Biochemist: What does the starting design look like on its target, a DUF4065 domain-containing protein from Lactobacillaceae?

The target sequence: MSMDNFAKHIISVVHNKDQEITNLQLQKIMYFSLQYALRNNLFTQQQLHDIYDEPFLVWRYGPVVKNIYEKYKIYGSDPITENDTQSPKLNVLNSEIIKLSNEDVFDLVDKSHSEHYWKANENKIVGWRSNVAYSLGDIING

The starting minibinder, 83 residues long: QLFKKQGPGTPIDKEKNKAAIEYLKKGVKKLSKEDIEEISKYMYIDEKFNIEIYDENKLVELVMGNPSVPIEFKRGIILLFGA

Structural biologist: All structures and binding outcomes here are computed predictions, not measurements. In the binder's first helix, Lys16, Asn17 and Lys18 hydrogen-bond along target Ile74, Ser77 and Asp78, while Tyr23 meets target Phe106. The third helix lies against target Tyr61, Gly127 and Trp128. The fourth sets Arg75, Ile78 and Leu79 against target Phe106, and the terminal Ala83 reaches target Val64 and Tyr69.

Biochemist: The first candidate carries the binder edit Gly82→Gln. Is predicted binding up, down or flat?

Structural biologist: Flat. This loop glycine only grazes the target, whereas the glutamine's backbone hydrogen-bonds to target Tyr69. Binder Arg75 gains a salt bridge to target Asp110, but binder Lys16 and Asn17 lose hydrogen bonds, perhaps cancelling the gains. The starting design remains the current lead.

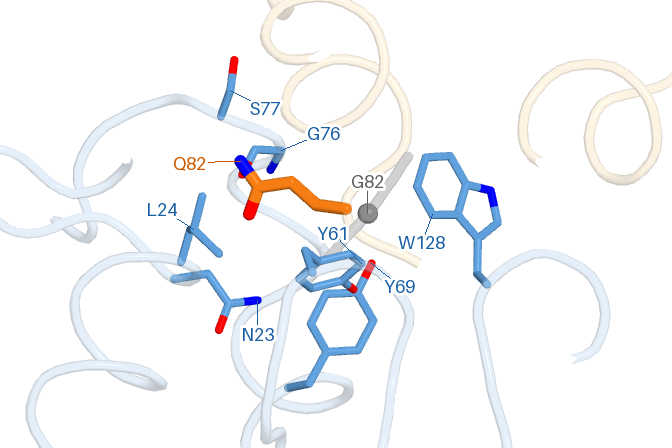
Gly82→Gln, with the old residue gray, the new orange, and target residues including Tyr61, Tyr69 and Trp128 blue. Each close-up shows one of several predicted models, with close polar atoms joined by dashes; the description keeps to bonds found in a majority of the models.

Biochemist: If the current lead acquires Ile78→Glu, which way should binding move?

Structural biologist: Downward, the prediction says. Isoleucine in the fourth helix rests against target Tyr61 and Phe106, and the glutamate version cannot be placed reliably. Burying a charge between aromatic rings is probably costly.

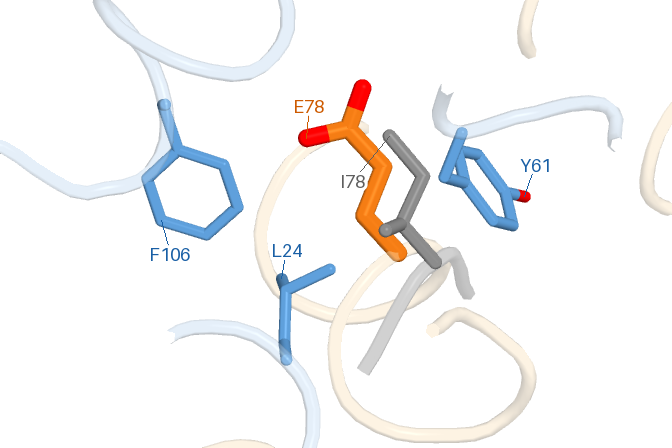
Ile78→Glu with target Leu24, Tyr61 and Phe106.

Biochemist: Judge Arg75→Tyr: does predicted binding drop?

Structural biologist: Yes, it drops. Arginine, also in the fourth helix, leans on target Phe106. Tyrosine could in principle stack there, but no dependable bound arrangement emerges.

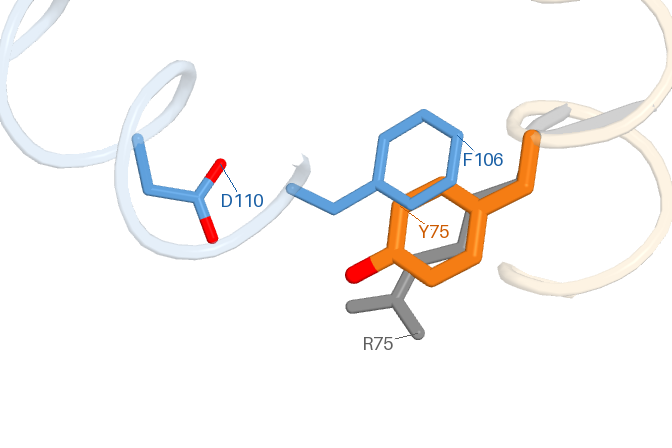
Arg75→Tyr with target Phe106 and Asp110.

Biochemist: Is modelled binding enhanced by Arg75→Leu?

Structural biologist: No, greatly diminished, and the binder's placement is uncertain. Hydrophobicity alone seems insufficient beside target Phe106; leucine lacks both arginine's reach and its charge.

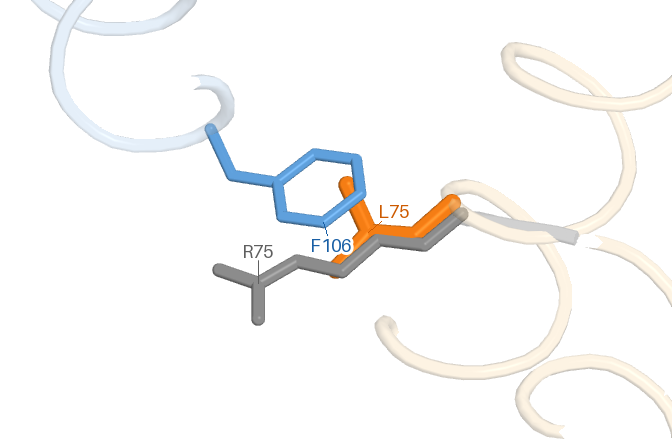
Arg75→Leu with target Phe106.

Biochemist: Up, down or flat after Phe81→Leu?

Structural biologist: Flat in the prediction, so it isn't kept. Either side chain nestles against target Trp128 from the fourth helix, suggesting a ring is optional. Binder Gly82 gains a backbone hydrogen bond to target Tyr61, while binder Ala83 leaves target Val64.

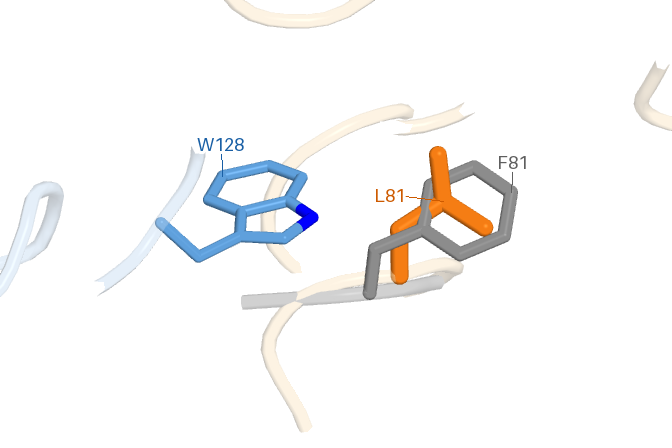
Phe81→Leu with target Trp128.

Biochemist: Suppose the current lead takes Arg75→Trp. Where does predicted binding go?

Structural biologist: Downward, with no trustworthy picture of what replaces arginine's contact with target Phe106. Since tyrosine, leucine and tryptophan all fall short, I infer a preference for a flexible, positive side chain, perhaps because target Asp110 is nearby.

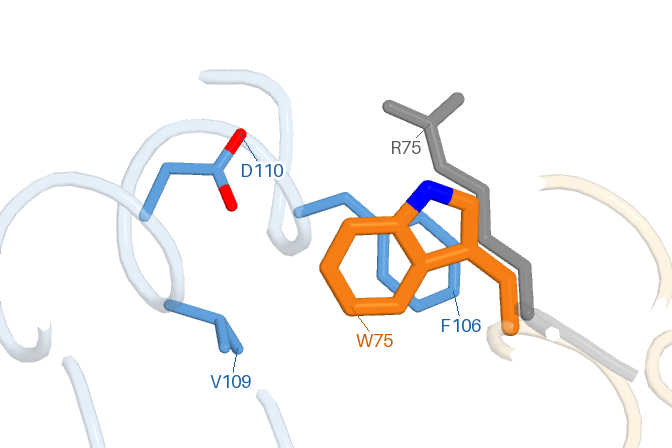
Arg75→Trp with target Phe106, Val109 and Asp110.

Biochemist: Consider Ile78→Met: does computed binding drop?

Structural biologist: No, it climbs sharply. Methionine keeps isoleucine's contacts with target Tyr61 and Phe106 and also reaches target Leu24 and Val109. Its longer, flexible chain seems to fill this hydrophobic pocket better. Binder Val60 and Met64 now touch target Arg60, and binder Ala19 hydrogen-bonds through its backbone to target Asp78, although binder Ala83 leaves target Val64. This candidate becomes the current lead.

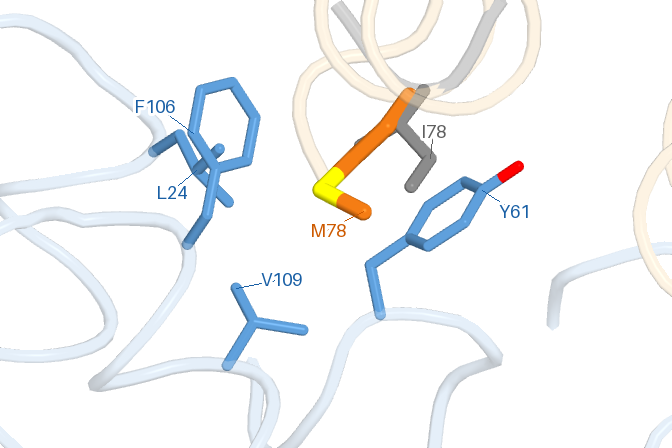
Ile78→Met with target Leu24, Tyr61, Phe106 and Val109.

Biochemist: Does Ala83→Ile enhance predicted binding?

Structural biologist: No, it weakens it greatly. In the current lead, this alanine tucks against target Trp59, Tyr69 and Trp128, and its backbone hydrogen-bonds to that of target Tyr61. With isoleucine the binding geometry is unresolved; a branched side chain may be too bulky.

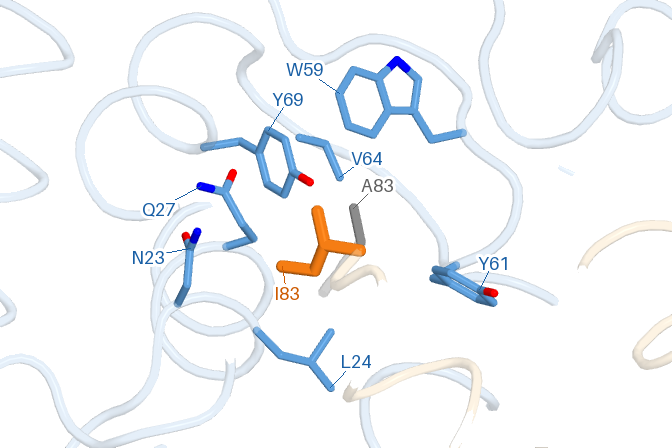
Ala83→Ile amid target residues including Trp59, Tyr61, Val64 and Tyr69.

Biochemist: And expected binding after Met78→Val: up, down or flat?

Structural biologist: Far down. Valine still touches target Tyr61 and Phe106 but misses Leu24 and Val109, supporting the idea that reach matters. Binder Ala19 and Ala20 also lose backbone hydrogen bonds to the target. Methionine stays.

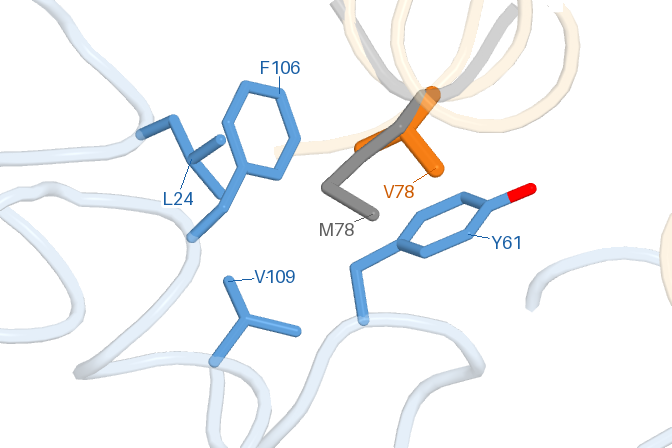
Met78→Val with target Leu24, Tyr61, Phe106 and Val109.

Biochemist: Were the current lead to acquire Gly82→Ala, which way would binding move?

Structural biologist: Downward, as modelled. Glycine merely brushes target Leu24 and Tyr69, while alanine settles against target Tyr61. But other contacts go, including binder Val60 with target Arg60 and binder Ala83 with target Trp59. Glutamine is tolerated here in the starting design, so size alone is a doubtful explanation.

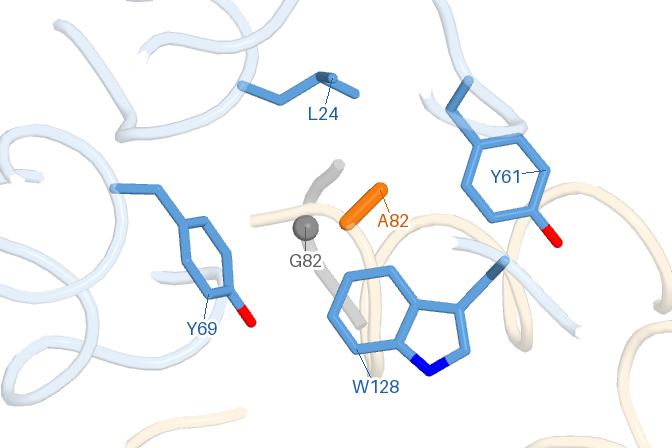
Gly82→Ala with target Leu24, Tyr61, Tyr69 and Trp128.

Biochemist: Your verdict on Lys5→Phe: does predicted binding fall?

Structural biologist: Yes, it falls. Neither residue at this loop position keeps consistent contact with the target, yet binder Ala83 loses its hold on target Trp59, Tyr61 and Trp128. The contacts don't explain that indirect effect.

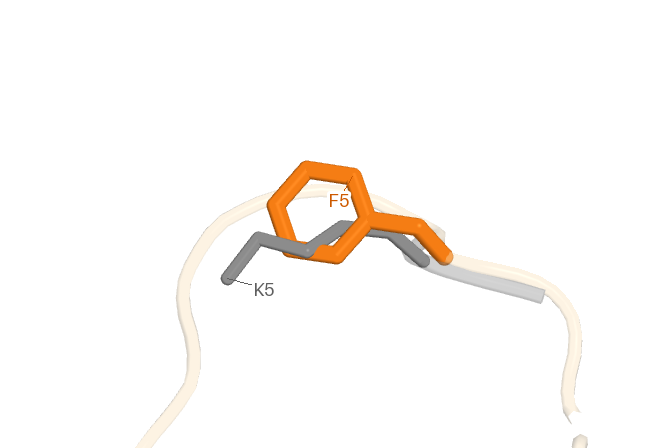
Lys5→Phe, with no target residue near enough to draw.

Biochemist: Is binding expected to improve with Met64→Glu?

Structural biologist: Yes, it improves. From the third helix, glutamate lies against target Arg60 and Tyr61 as methionine does, and adds a hydrogen bond to that tyrosine. The arginine's positive charge may also suit it, though no salt bridge appears. Binder Ala83 loses contact with target Trp128. This candidate, retaining Met78, is now the current lead.

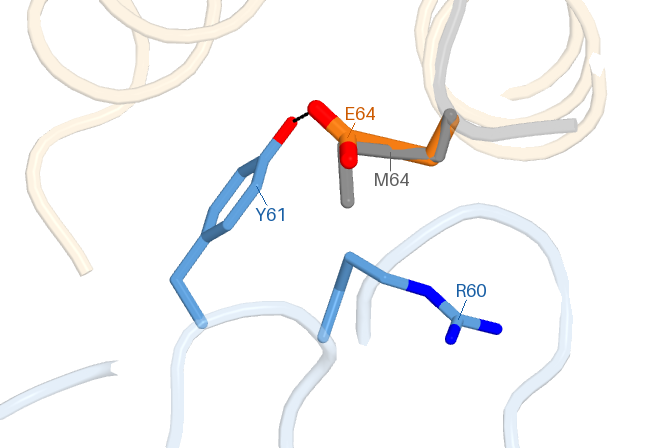
Met64→Glu with target Arg60 and Tyr61.

Biochemist: Asn57→Leu: up, down or flat?

Structural biologist: Down, by prediction. Both residues sit against target Gly127, but binder Val60 and Glu64, along the same helix, lose touch with target Arg60. Glycine offers little except backbone, which may suit a polar neighbour better.

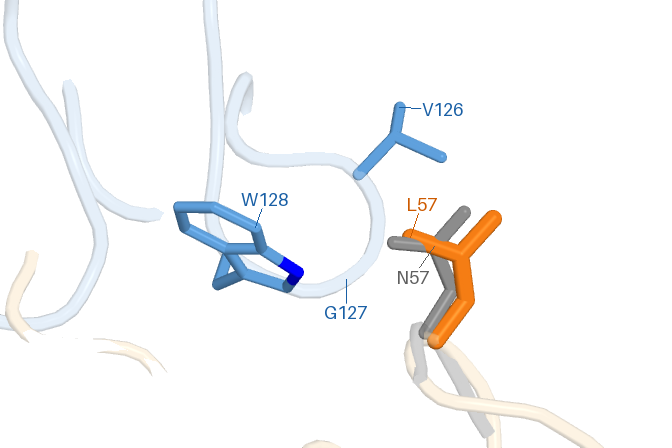
Asn57→Leu with target Val126, Gly127 and Trp128.

Biochemist: Imagine the current lead with Ala83→Leu. Where does modelled binding head?

Structural biologist: Steeply downward. Leucine keeps alanine's contact with target Trp59 but trades target Val64 and Tyr69 for Tyr61 and Trp128. Binder Lys18 and Ala19 lose backbone hydrogen bonds to target Asp78. Together with the isoleucine result, this suggests room for only a small terminal residue.

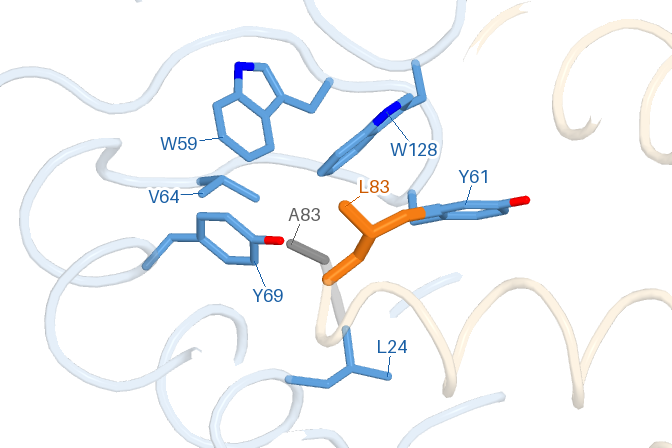
Ala83→Leu amid target residues including Trp59, Tyr61, Val64, Tyr69 and Trp128.

Biochemist: Judge Lys16→His: is binding predicted to drop?

Structural biologist: No, it holds steady. Lysine's hydrogen bond to the backbone of target Ile74 gives way to histidine resting on target Tyr75. The backbone pairing with target Ser77 and Asp78 survives, and may matter more than the side chain. The edit isn't carried forward.

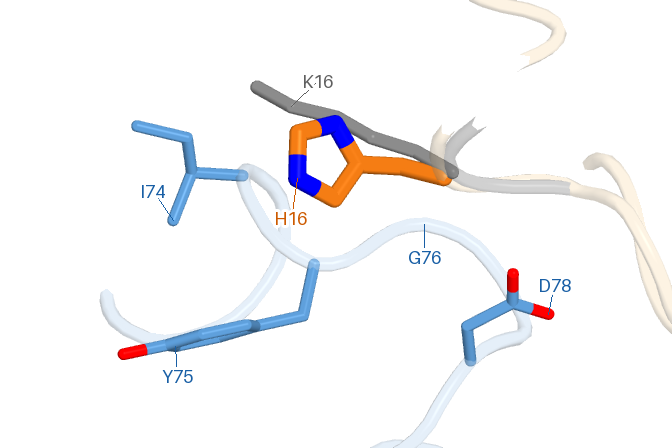
Lys16→His with target Ile74, Tyr75, Gly76 and Asp78.

Biochemist: Does Glu15→Gly enhance computed binding?

Structural biologist: No, it is essentially unaltered. Either residue in the first helix only skims target Asp78, so probably contributes little. Binder Lys18 gains contact with that aspartate, while binder Ala20 loses its hydrogen bond to target Ser77. The current lead stands.

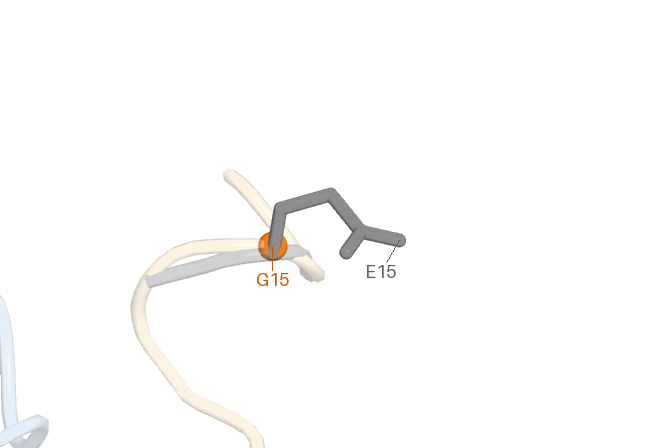
Glu15→Gly, with no target residue close enough to show.

Biochemist: Up, down or flat for predicted binding after Val60→Glu?

Structural biologist: Down, by a lot. Valine in the third helix fits against target Arg60, Tyr61 and Trp128. Glutamate forms a salt bridge with that arginine and touches target Gly127 and Trp128, but gives up Tyr61. Binder Asn57 and Glu61 also lose interactions with target Gly127. The charge pair apparently cannot repay the disturbed nonpolar fit.

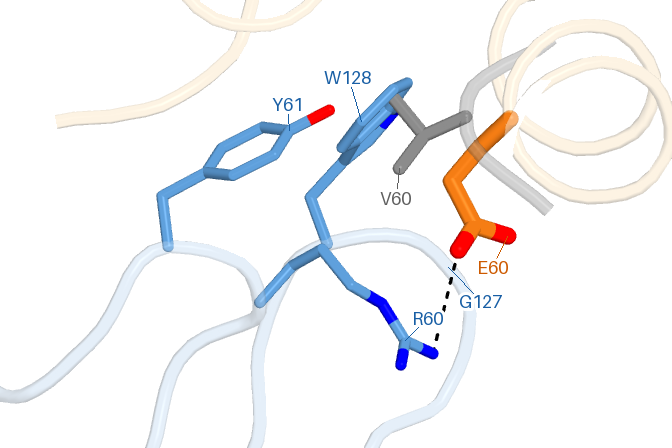
Val60→Glu with target Arg60, Tyr61, Gly127 and Trp128.

Biochemist: Which design comes out best overall?

Structural biologist: The one carrying Ile78→Met and Met64→Glu. It is predicted to bind far better than the start, with a confidently modelled interface.

Its sequence: QLFKKQGPGTPIDKEKNKAAIEYLKKGVKKLSKEDIEEISKYMYIDEKFNIEIYDENKLVELVEGNPSVPIEFKRGIMLLFGA

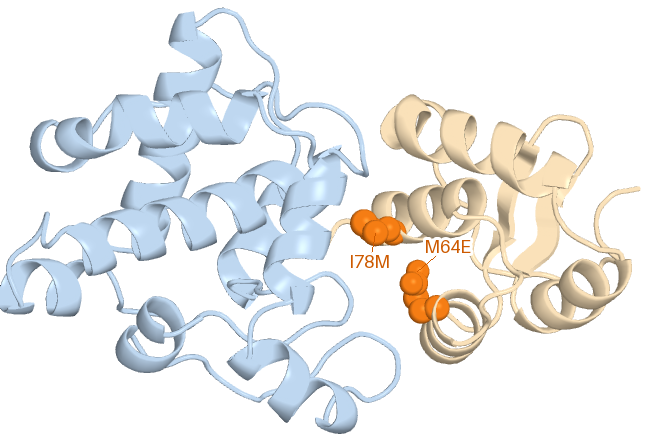
The final complex, target pale blue and binder pale orange, with binder Glu64 and Met78 as orange spheres.

Biochemist: So what does this target want from a binder?

Structural biologist: The predictions favor a long, flexible hydrophobic side chain at binder position 78, reaching target Leu24 and Val109 as well as Tyr61 and Phe106. Beside target Arg60 and Tyr61, they favor a hydrogen-bonding glutamate at binder position 64 but a nonpolar valine at 60. They also favor keeping the binder's long, charged Arg75, polar Asn57, and small Gly82 and Ala83, along with the first helix's backbone hydrogen bonds to target Ser77 and Asp78. Binder positions 15, 16 and 81 look more forgiving.

On the binder, the predictions argue against glutamate at 60 or 78, a short side chain at 78, aromatics or leucine at 75, leucine at 57, phenylalanine at 5, and bulk at 83.